# Recognition of a ThiS family protein by a helical minibinder

The target was a ThiS family protein from Nocardiopsis alba, one of a group of small sulfur carriers with a ubiquitin-like fold.

Target sequence: MRVIVHLPGLLRSDADGAAHVPVEIDGPVALRGVLDALVARHPGLDRRIRDERGLLRRYVNVFVDEDECRTIGGLDAPVHDGADVRLLPSVAGG

Starting binder, 83 residues: SLSSSKRRLLRPLIKNFKLNWRRLRRLKPGLSAREVARRTASRAREEYFEDEDEEEEEELEEELRRRLRRAFRELEEEEEEEQ

Modelled complex:
């Protein structure tokens, strides 16, 4: 399956300047698997997106299509073939 | 004019604005609703235009501004009704 990850401007330097990162993944996955594939291609993103426990940092909101991931299972949110996964900044972080 | 597919790109941006506005209102209650909206909208604009077509980018930015103003009015009305 194929998913496009959309990066905000502040993260693009950790992805060689890319605004969009297509990821190919074997079979259906949760959001965690999409982020793992993203980080496999761009390792510098991991510390910007997740903490040392593997949890999403509070200053990052992640959307699967139009739904913020925390409303649909967080890192366990289902991700379908052709989804847009958007990383957007949170202003309040805490 | 802005296509339907491009307008759909704006939906998560508006949802993110509302989420961040509500969050910041709770974390920094000393800031006015307008100051919170200004901070939240500024960040939304900085992160979202990836299109190299300058005509389409200008149109998309203008539509985003219209939607952010509408979203802010809705959030203010929501707060007033809770009082």
């Amino acid at each position: 399956m194929r998913v496009i990850v959309h990066l905000p401007g502040l993260l693009r330097s950790d992805a060689d300047g890319a605004a969009h990162v297509p990821v190919e993944i074997d079979g259906p996955v949760a959001l965690r698997g999409v982020l793992d594939a993203l980080v496999a291609r761009h390792p510098g993103l991991d510390r910007r997106i997740r903490d040392e426990r593997g949890l999403l940092r509070r200053y990052v909101n992640v959307f699967v299509d139009e739904d913020e991931c925390r409303t649909i299972g967080g890192l366990d949110a289902p991700v379908h073939d052709g989804a847009d996964v958007r990383l957007l900044p949170s202003v309040a972080g805490g | 004019s802005l296509s339907s597919s491009k307008r759909r790109l704006l939906r998560p941006l508006i949802k993110n604005f509302k989420l961040n506005w509500r969050r910041l209102r709770r974390l920094k209650p000393g800031l006015s609703a307008r100051e919170v909206a200004r901070r939240t909208a500024s960040r939304a604009r900085e992160e979202y235009f990836e299109d190299e077509d300058e005509e389409e980018e200008e149109e998309l930015e203008e539509e985003l501004r219209r939607r952010l103003r509408r979203a802010f009015r809705e959030l203010e009305e929501e707060e007033e009704e809770e009082q």

The site on the target ran across strands bearing N61, F63, R86 and L88. Around them lay an acidic loop (D65, E66, E68), the segment from P8 to R12, and the tail beginning at P89. The binder approached with two helices. All structures and binding effects described here were computed, and none was measured.

## 1. T40K

The complex between the target and the T40K variant was predicted to hold together far less tightly than that of the starting design. T40, on binder helix 2, had only grazed target V91, and with lysine there no reliable binding arrangement emerged. A long, charged side chain probably fitted poorly beside that valine. The starting design remained the running best.

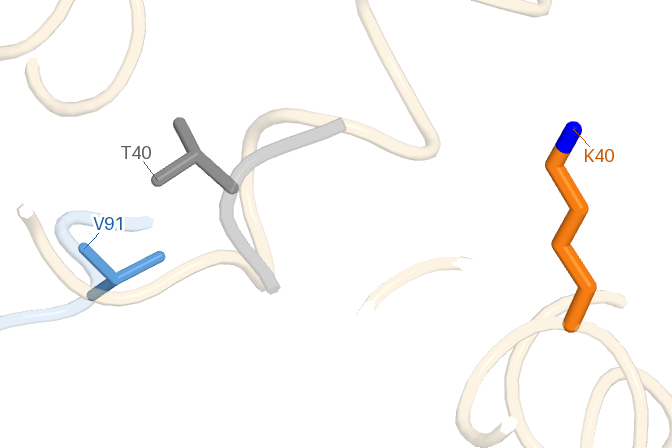
T40K laid onto the earlier pose beside target V91, with the old side chain gray, the new one orange and target residues blue. These views use one predicted model apiece and draw its polar contacts as dashes; the text counts only contacts that most of the models share.

## 2. E50D

With E50D included, the binder was predicted to track the running best closely. E50, in a binder loop, had formed a salt bridge with target R12, whereas the shorter aspartate made no lasting contact. The bridge therefore seemed to contribute little. E50 was retained.

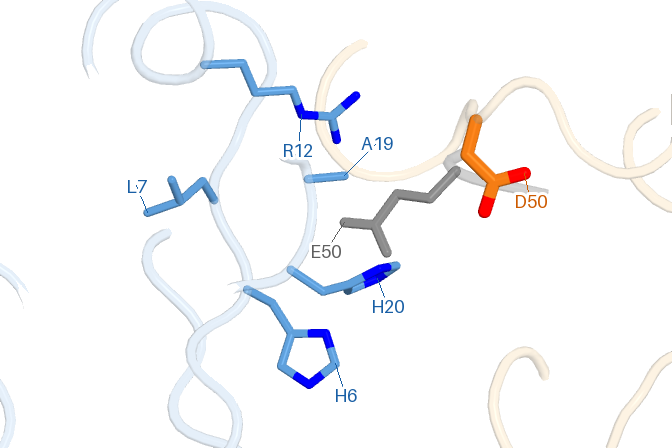
E50D with target R12, A19 and H20.

## 3. L9S and E47R

The L9S/E47R form was predicted to grip the target less tightly and was set aside. Binder L9 had brushed target R86, while binder E47 had rested on target P8 and P89 and hydrogen-bonded to the G9 backbone. Arginine cannot replace glutamate as a hydrogen-bond acceptor, a possible cause, but the variant's placement was uncertain and the mutations' effects could not be separated.

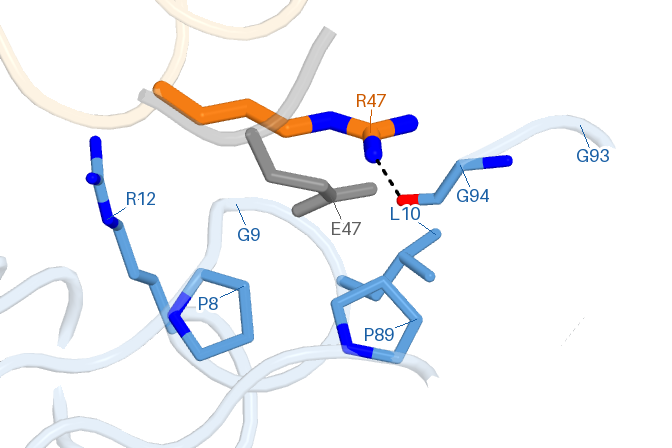
E47R with target P8, G9, L10, R12 and P89.

## 4. L19F and R43E

The L19F/R43E variant formed a weaker predicted complex than the running best and was dropped. Binder L19 had leaned on target E68, and binder R43 on target P89 and V91. One mutation added bulk and the other reversed a charge. Without a dependable model of the complex, neither could be singled out.

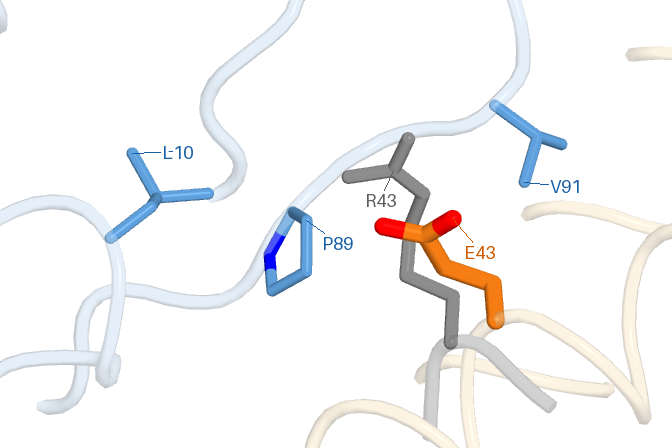
R43E with target L10, P89 and V91.

## 5. P12L

Given P12L, the binder was expected to outbind the running best, and the mutation was carried forward. Proline on binder helix 1 had touched target F63 and R86; leucine kept both and reached E66. Nearby, binder R8 gained salt bridges to target D65 and D84, although binder N16 and N20 lost hydrogen bonds to the target P89 backbone. Leucine plausibly offered both more nonpolar surface and a more regular helix.

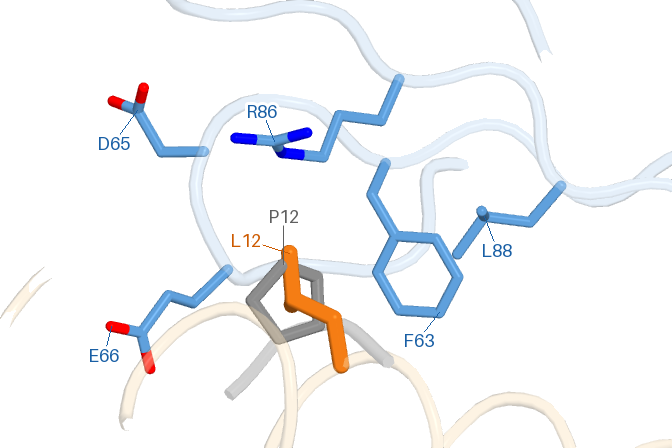
P12L with target F63, E66 and R86.

## 6. E47Q

The E47Q form was predicted to grip the target about as tightly as the running best, and E47 stayed. In the P12L design, binder E47 hydrogen-bonded to the backbone of target G9 and L10, while its own backbone bonded to target G9 and R12. Glutamine reproduced all of this, suggesting that reach and hydrogen bonding mattered more than charge.

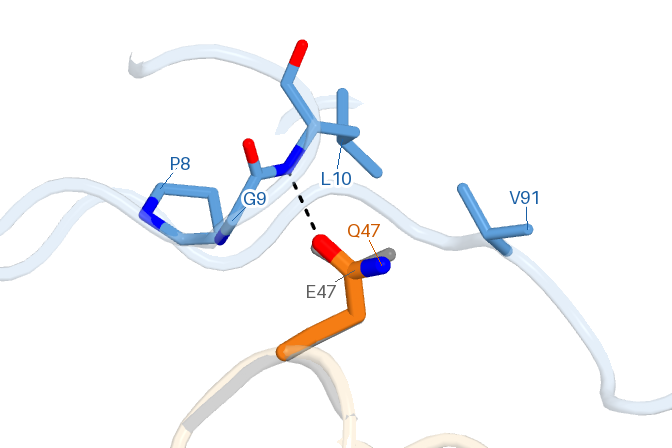
E47Q with target P8, G9 and L10.

## 7. L12F and E47N

The modelled complex with the L12F/E47N variant was far weaker than that of the running best, and neither mutation was kept. Binder F12 added contact with target D65, but binder R8 lost its bridges to target D65 and D84. The shorter N47 kept a backbone link to target L10 while losing G9 and R12. Either disturbance could have contributed.

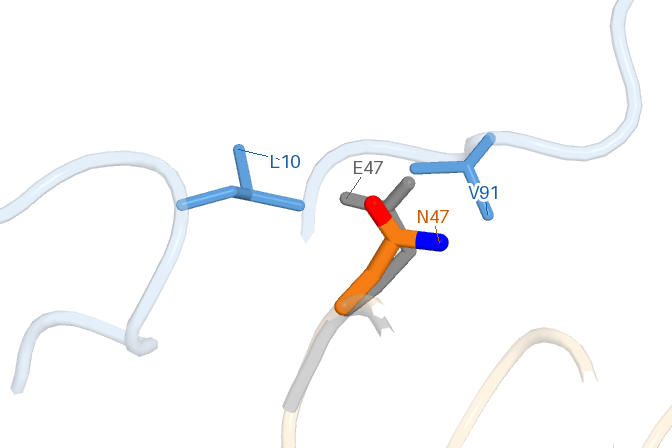
E47N with target L10 and V91, the old binder laid onto the new pose.

## 8. E47W

With E47W present, the binder was predicted to underperform the running best, so glutamate remained. Tryptophan lay against target L10 and V91 and preserved the main-chain bond to G9, but the side-chain hydrogen bonds to G9 and L10 disappeared. Nonpolar contact apparently did not make up for an acceptor facing the target backbone.

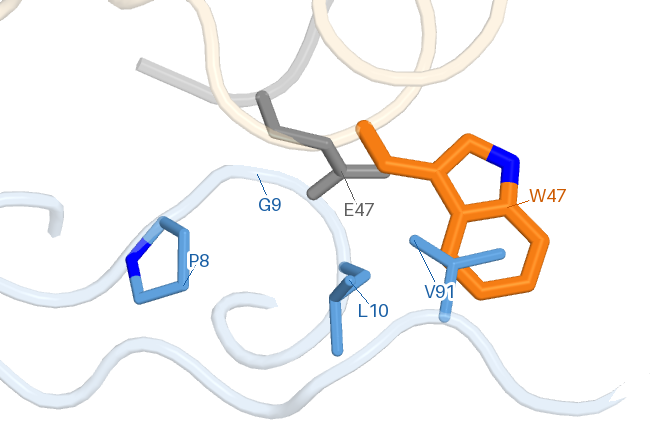
E47W with target G9, L10 and V91.

## 9. N20S and Y48H

The N20S/Y48H form was predicted to grip more tightly and became the running best. Binder N20 had hydrogen-bonded to target N61; serine bonded instead to S90 and the V91 backbone. Binder H48 kept tyrosine's packing against target P8 and L88, without its contacts to P89 and V91. Binder F17 now touched target V91, and binder N16 regained its bond to P89. The smaller side chains may have let the target's tail settle closer, though neither was tested alone.

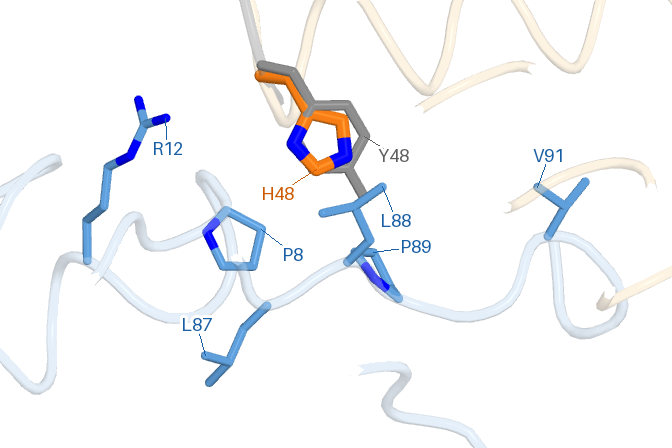
Y48H with target P8, L88, P89 and V91.

## 10. W21Y

The W21Y variant gave a looser predicted complex than the running best and was discarded. Neither aromatic residue made steady contact with the target, yet binder F17 lost target V91, and binder K15 lost a salt bridge to target E66. Direct contacts did not explain the result; tryptophan may have supported the binder's own fold.

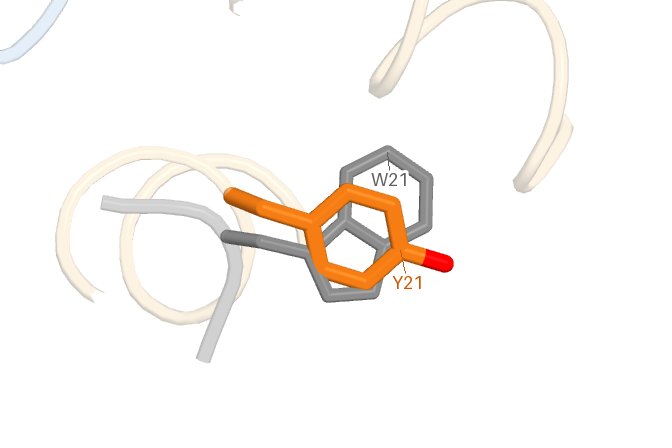
W21Y, with no target residue near enough to be drawn.

## 11. S20V

Carrying S20V, the binder was expected to fall far short of the running best, and serine stayed. Valine touched target S90 but lacked the hydroxyl that had bonded to S90 and the V91 backbone. Its branched, nonpolar side chain probably left those polar groups without a partner.

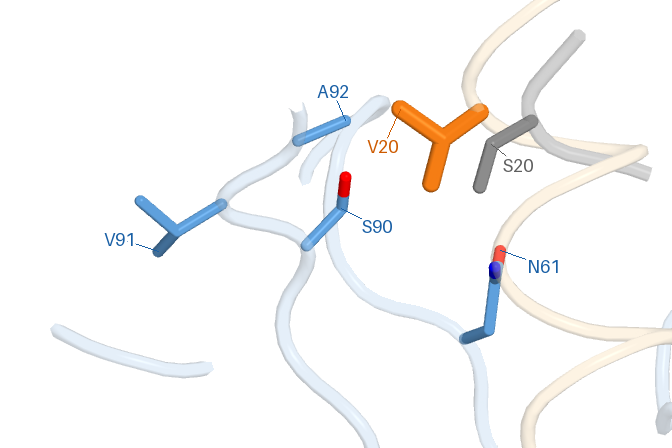
S20V with target N61, S90 and V91.

## 12. A44I

The A44I form was predicted to grip far less tightly and was rejected. A44, on binder helix 2, had no persistent target contact. Isoleucine reached target V91, but binder L12 lost target F63, and binder E47 lost its bond to target R12. The added bulk seemed to wedge the partners out of register.

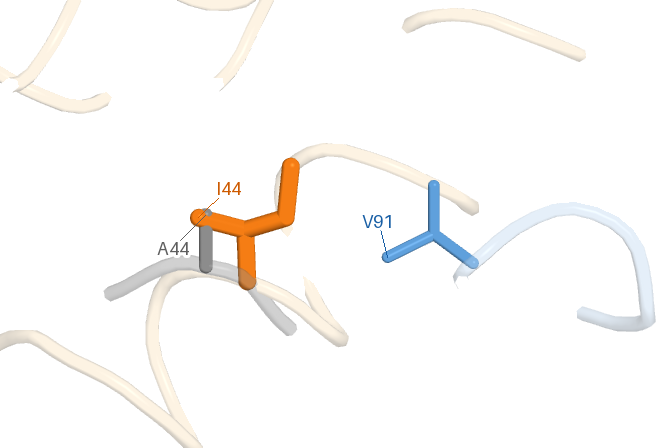
A44I with target V91.

## 13. W21Y and L24I

The complex with the W21Y/L24I variant was computed to be less tight, leaving the running best unchanged. Binder L24 had touched target A92; isoleucine met Y59 and V91 as the binder shifted, and binder S20 lost its bond to the V91 backbone. Since W21Y had been unfavorable alone, the effect of L24I remained unclear.

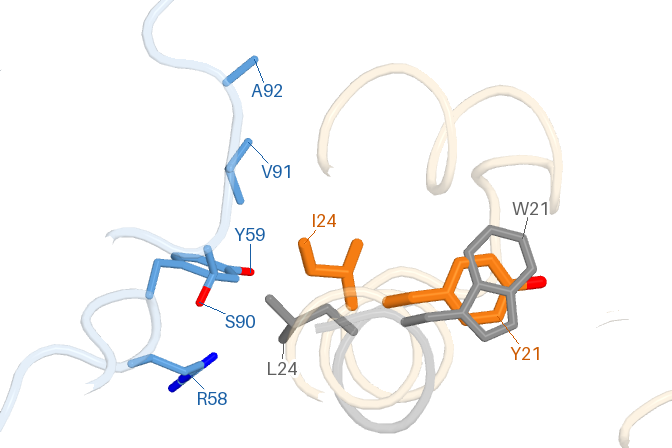
L24I and W21Y with target Y59, V91 and A92.

## 14. S20E

With S20E included, the binder was predicted to trail the running best by a wide margin, and the mutation was dropped. Glutamate hydrogen-bonded to target N61 and S90 but lost V91, while binder N16 and F17 lost contacts with the target's tail. Hydrogen bonding alone was apparently insufficient when the side chain was long and charged.

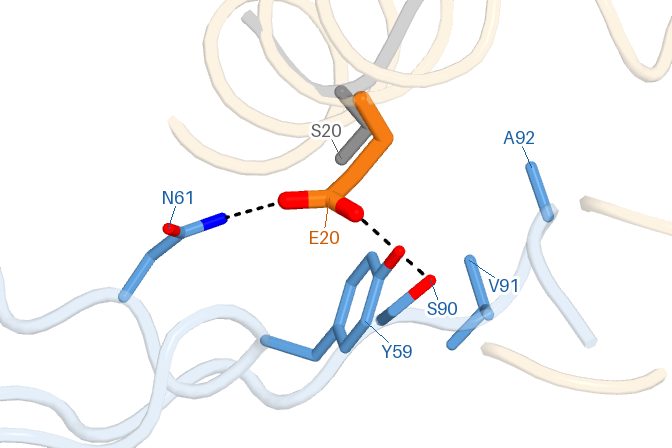
S20E with target N61, S90 and V91.

## 15. L24Y and H48Y

The L24Y/H48Y form had a weaker predicted grip and was not retained. Binder Y24 spread over target R58, Y59, S90 and A92 and bonded to the R58 backbone, while binder Y48 added target P89. Binder T40, however, lost target V91. The larger rings may have displaced the tail, though the contacts gave no clear cause.

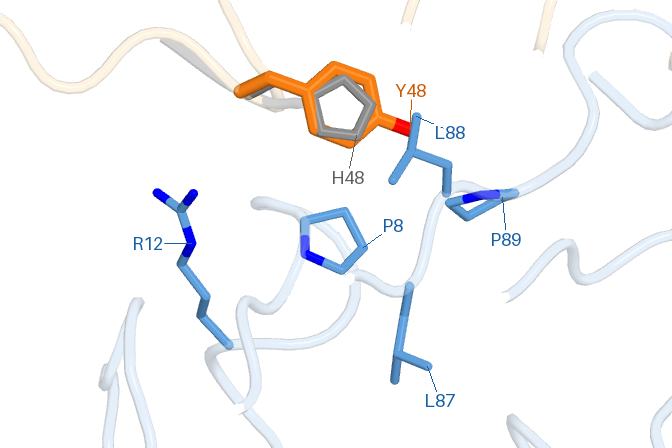
H48Y with target P8, L88 and P89.

## 16. L19R

The L19R variant made a much weaker predicted complex than the running best, so leucine stayed. Binder L19 had rested against target N61 and E68. Arginine gained a salt bridge to E68 but lost N61 and approached the positive charge of target R70. Repulsion and lost packing probably outweighed the new ion pair.

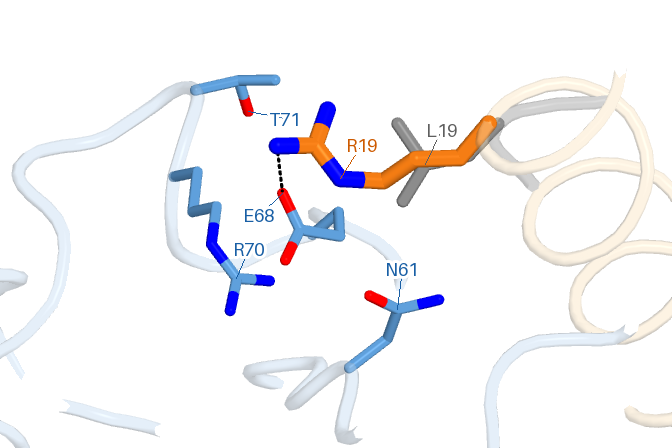
L19R with target N61, E68 and R70.

## 17. R8Q and E47D

Bearing R8Q and E47D, the binder was expected to underperform the running best, and both were set aside. Binder Q8 hydrogen-bonded to target E66 but gave up the salt bridge to D84. Binder D47, one methylene shorter than glutamate, kept its side-chain bond to target L10 and lost that to G9. Either loss might have been responsible.

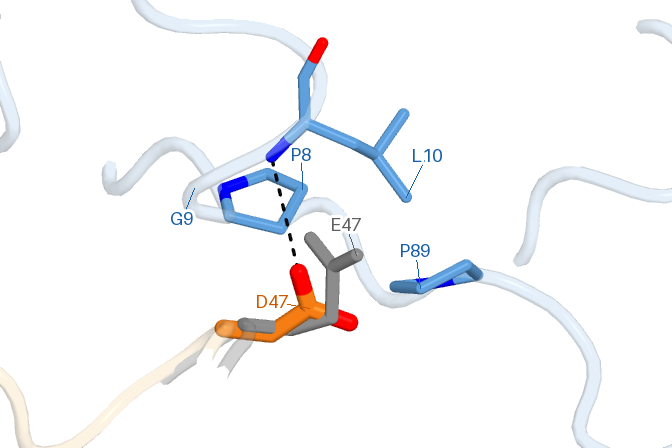
E47D with target P8, G9 and L10.

## 18. S20Q

The S20Q form was predicted to hold the target far less tightly and was discarded. Glutamine bonded to the target Y59 backbone in place of S90 and V91, and binder H48 lost target L88. Because neutral glutamine, like glutamate, fared very poorly, excess length seemed a likelier problem than charge.

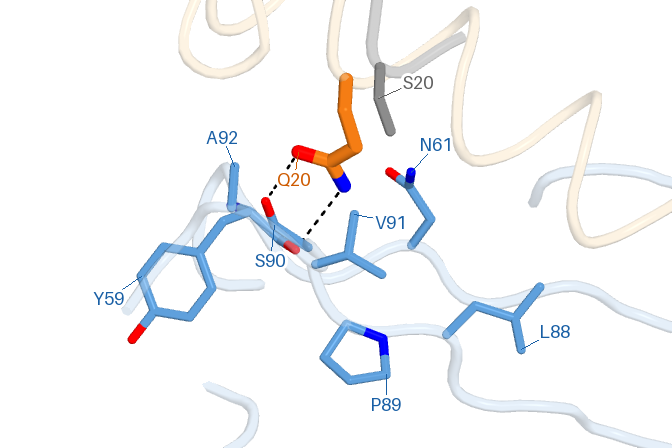
S20Q with target Y59, S90 and V91.

## 19. K15M

The complex with the K15M variant was predicted to be tighter than that of the running best, and the mutation was kept. Binder K15 had lain on target F63 while forming a salt bridge with E66 and a hydrogen bond to its backbone. Methionine retained only the F63 contact. An uncharged side chain plausibly suited the aromatic ring better and cost less to remove from water.

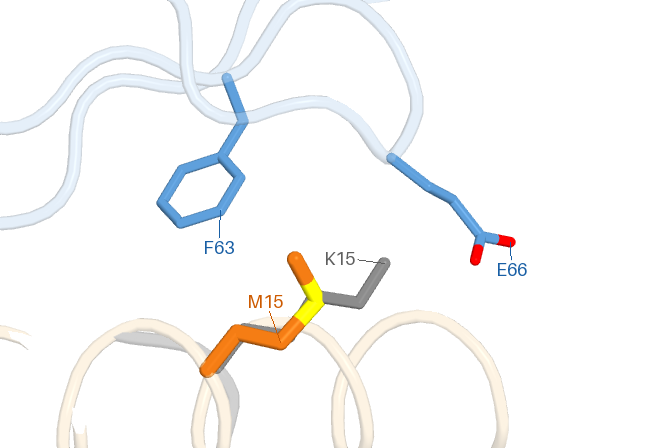
K15M with target F63 and E66.

## The resulting design

The best design overall combined P12L, K15M, N20S and Y48H. It was predicted to bind far better than the starting design, with a confidently modelled interface.

Final sequence: SLSSSKRRLLRLLIMNFKLSWRRLRRLKPGLSAREVARRTASRAREEHFEDEDEEEEEELEEELRRRLRRAFRELEEEEEEEQ

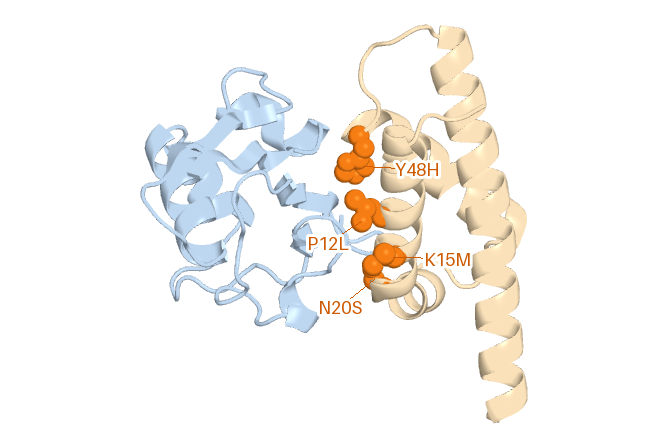
The final complex, with the target pale blue, the binder pale orange and side chains that differ from the start as orange spheres.

## What the target wanted from a binder

Along binder helix 1, the predictions favored nonpolar side chains, L12 and M15, over target F63. Beside them, binder R8 and R11 paired with acidic target residues, binder N16 linked target N61 and P89, and binder L19 rested on target N61 and E68. Position 20 favored a small hydrogen-bonding serine facing target S90, while binder F17, L24 and T40 gathered around target V91.

On binder helix 2, position 47 favored glutamate or glutamine, long enough to bond to the backbone of both target G9 and L10. Binder H48 covered target P8 and L88, although its benefit was seen only together with S20.

The predictions disfavored branched or long residues at binder position 20, lysine at 40, isoleucine at 44 and tryptophan at 47, all near the target's tail. They also disfavored arginine at 19, beside target R70, and tyrosine in place of binder W21. Overall, they favored a close fit around the tail and nonpolar cover for F63 over extra bulk or extra salt bridges.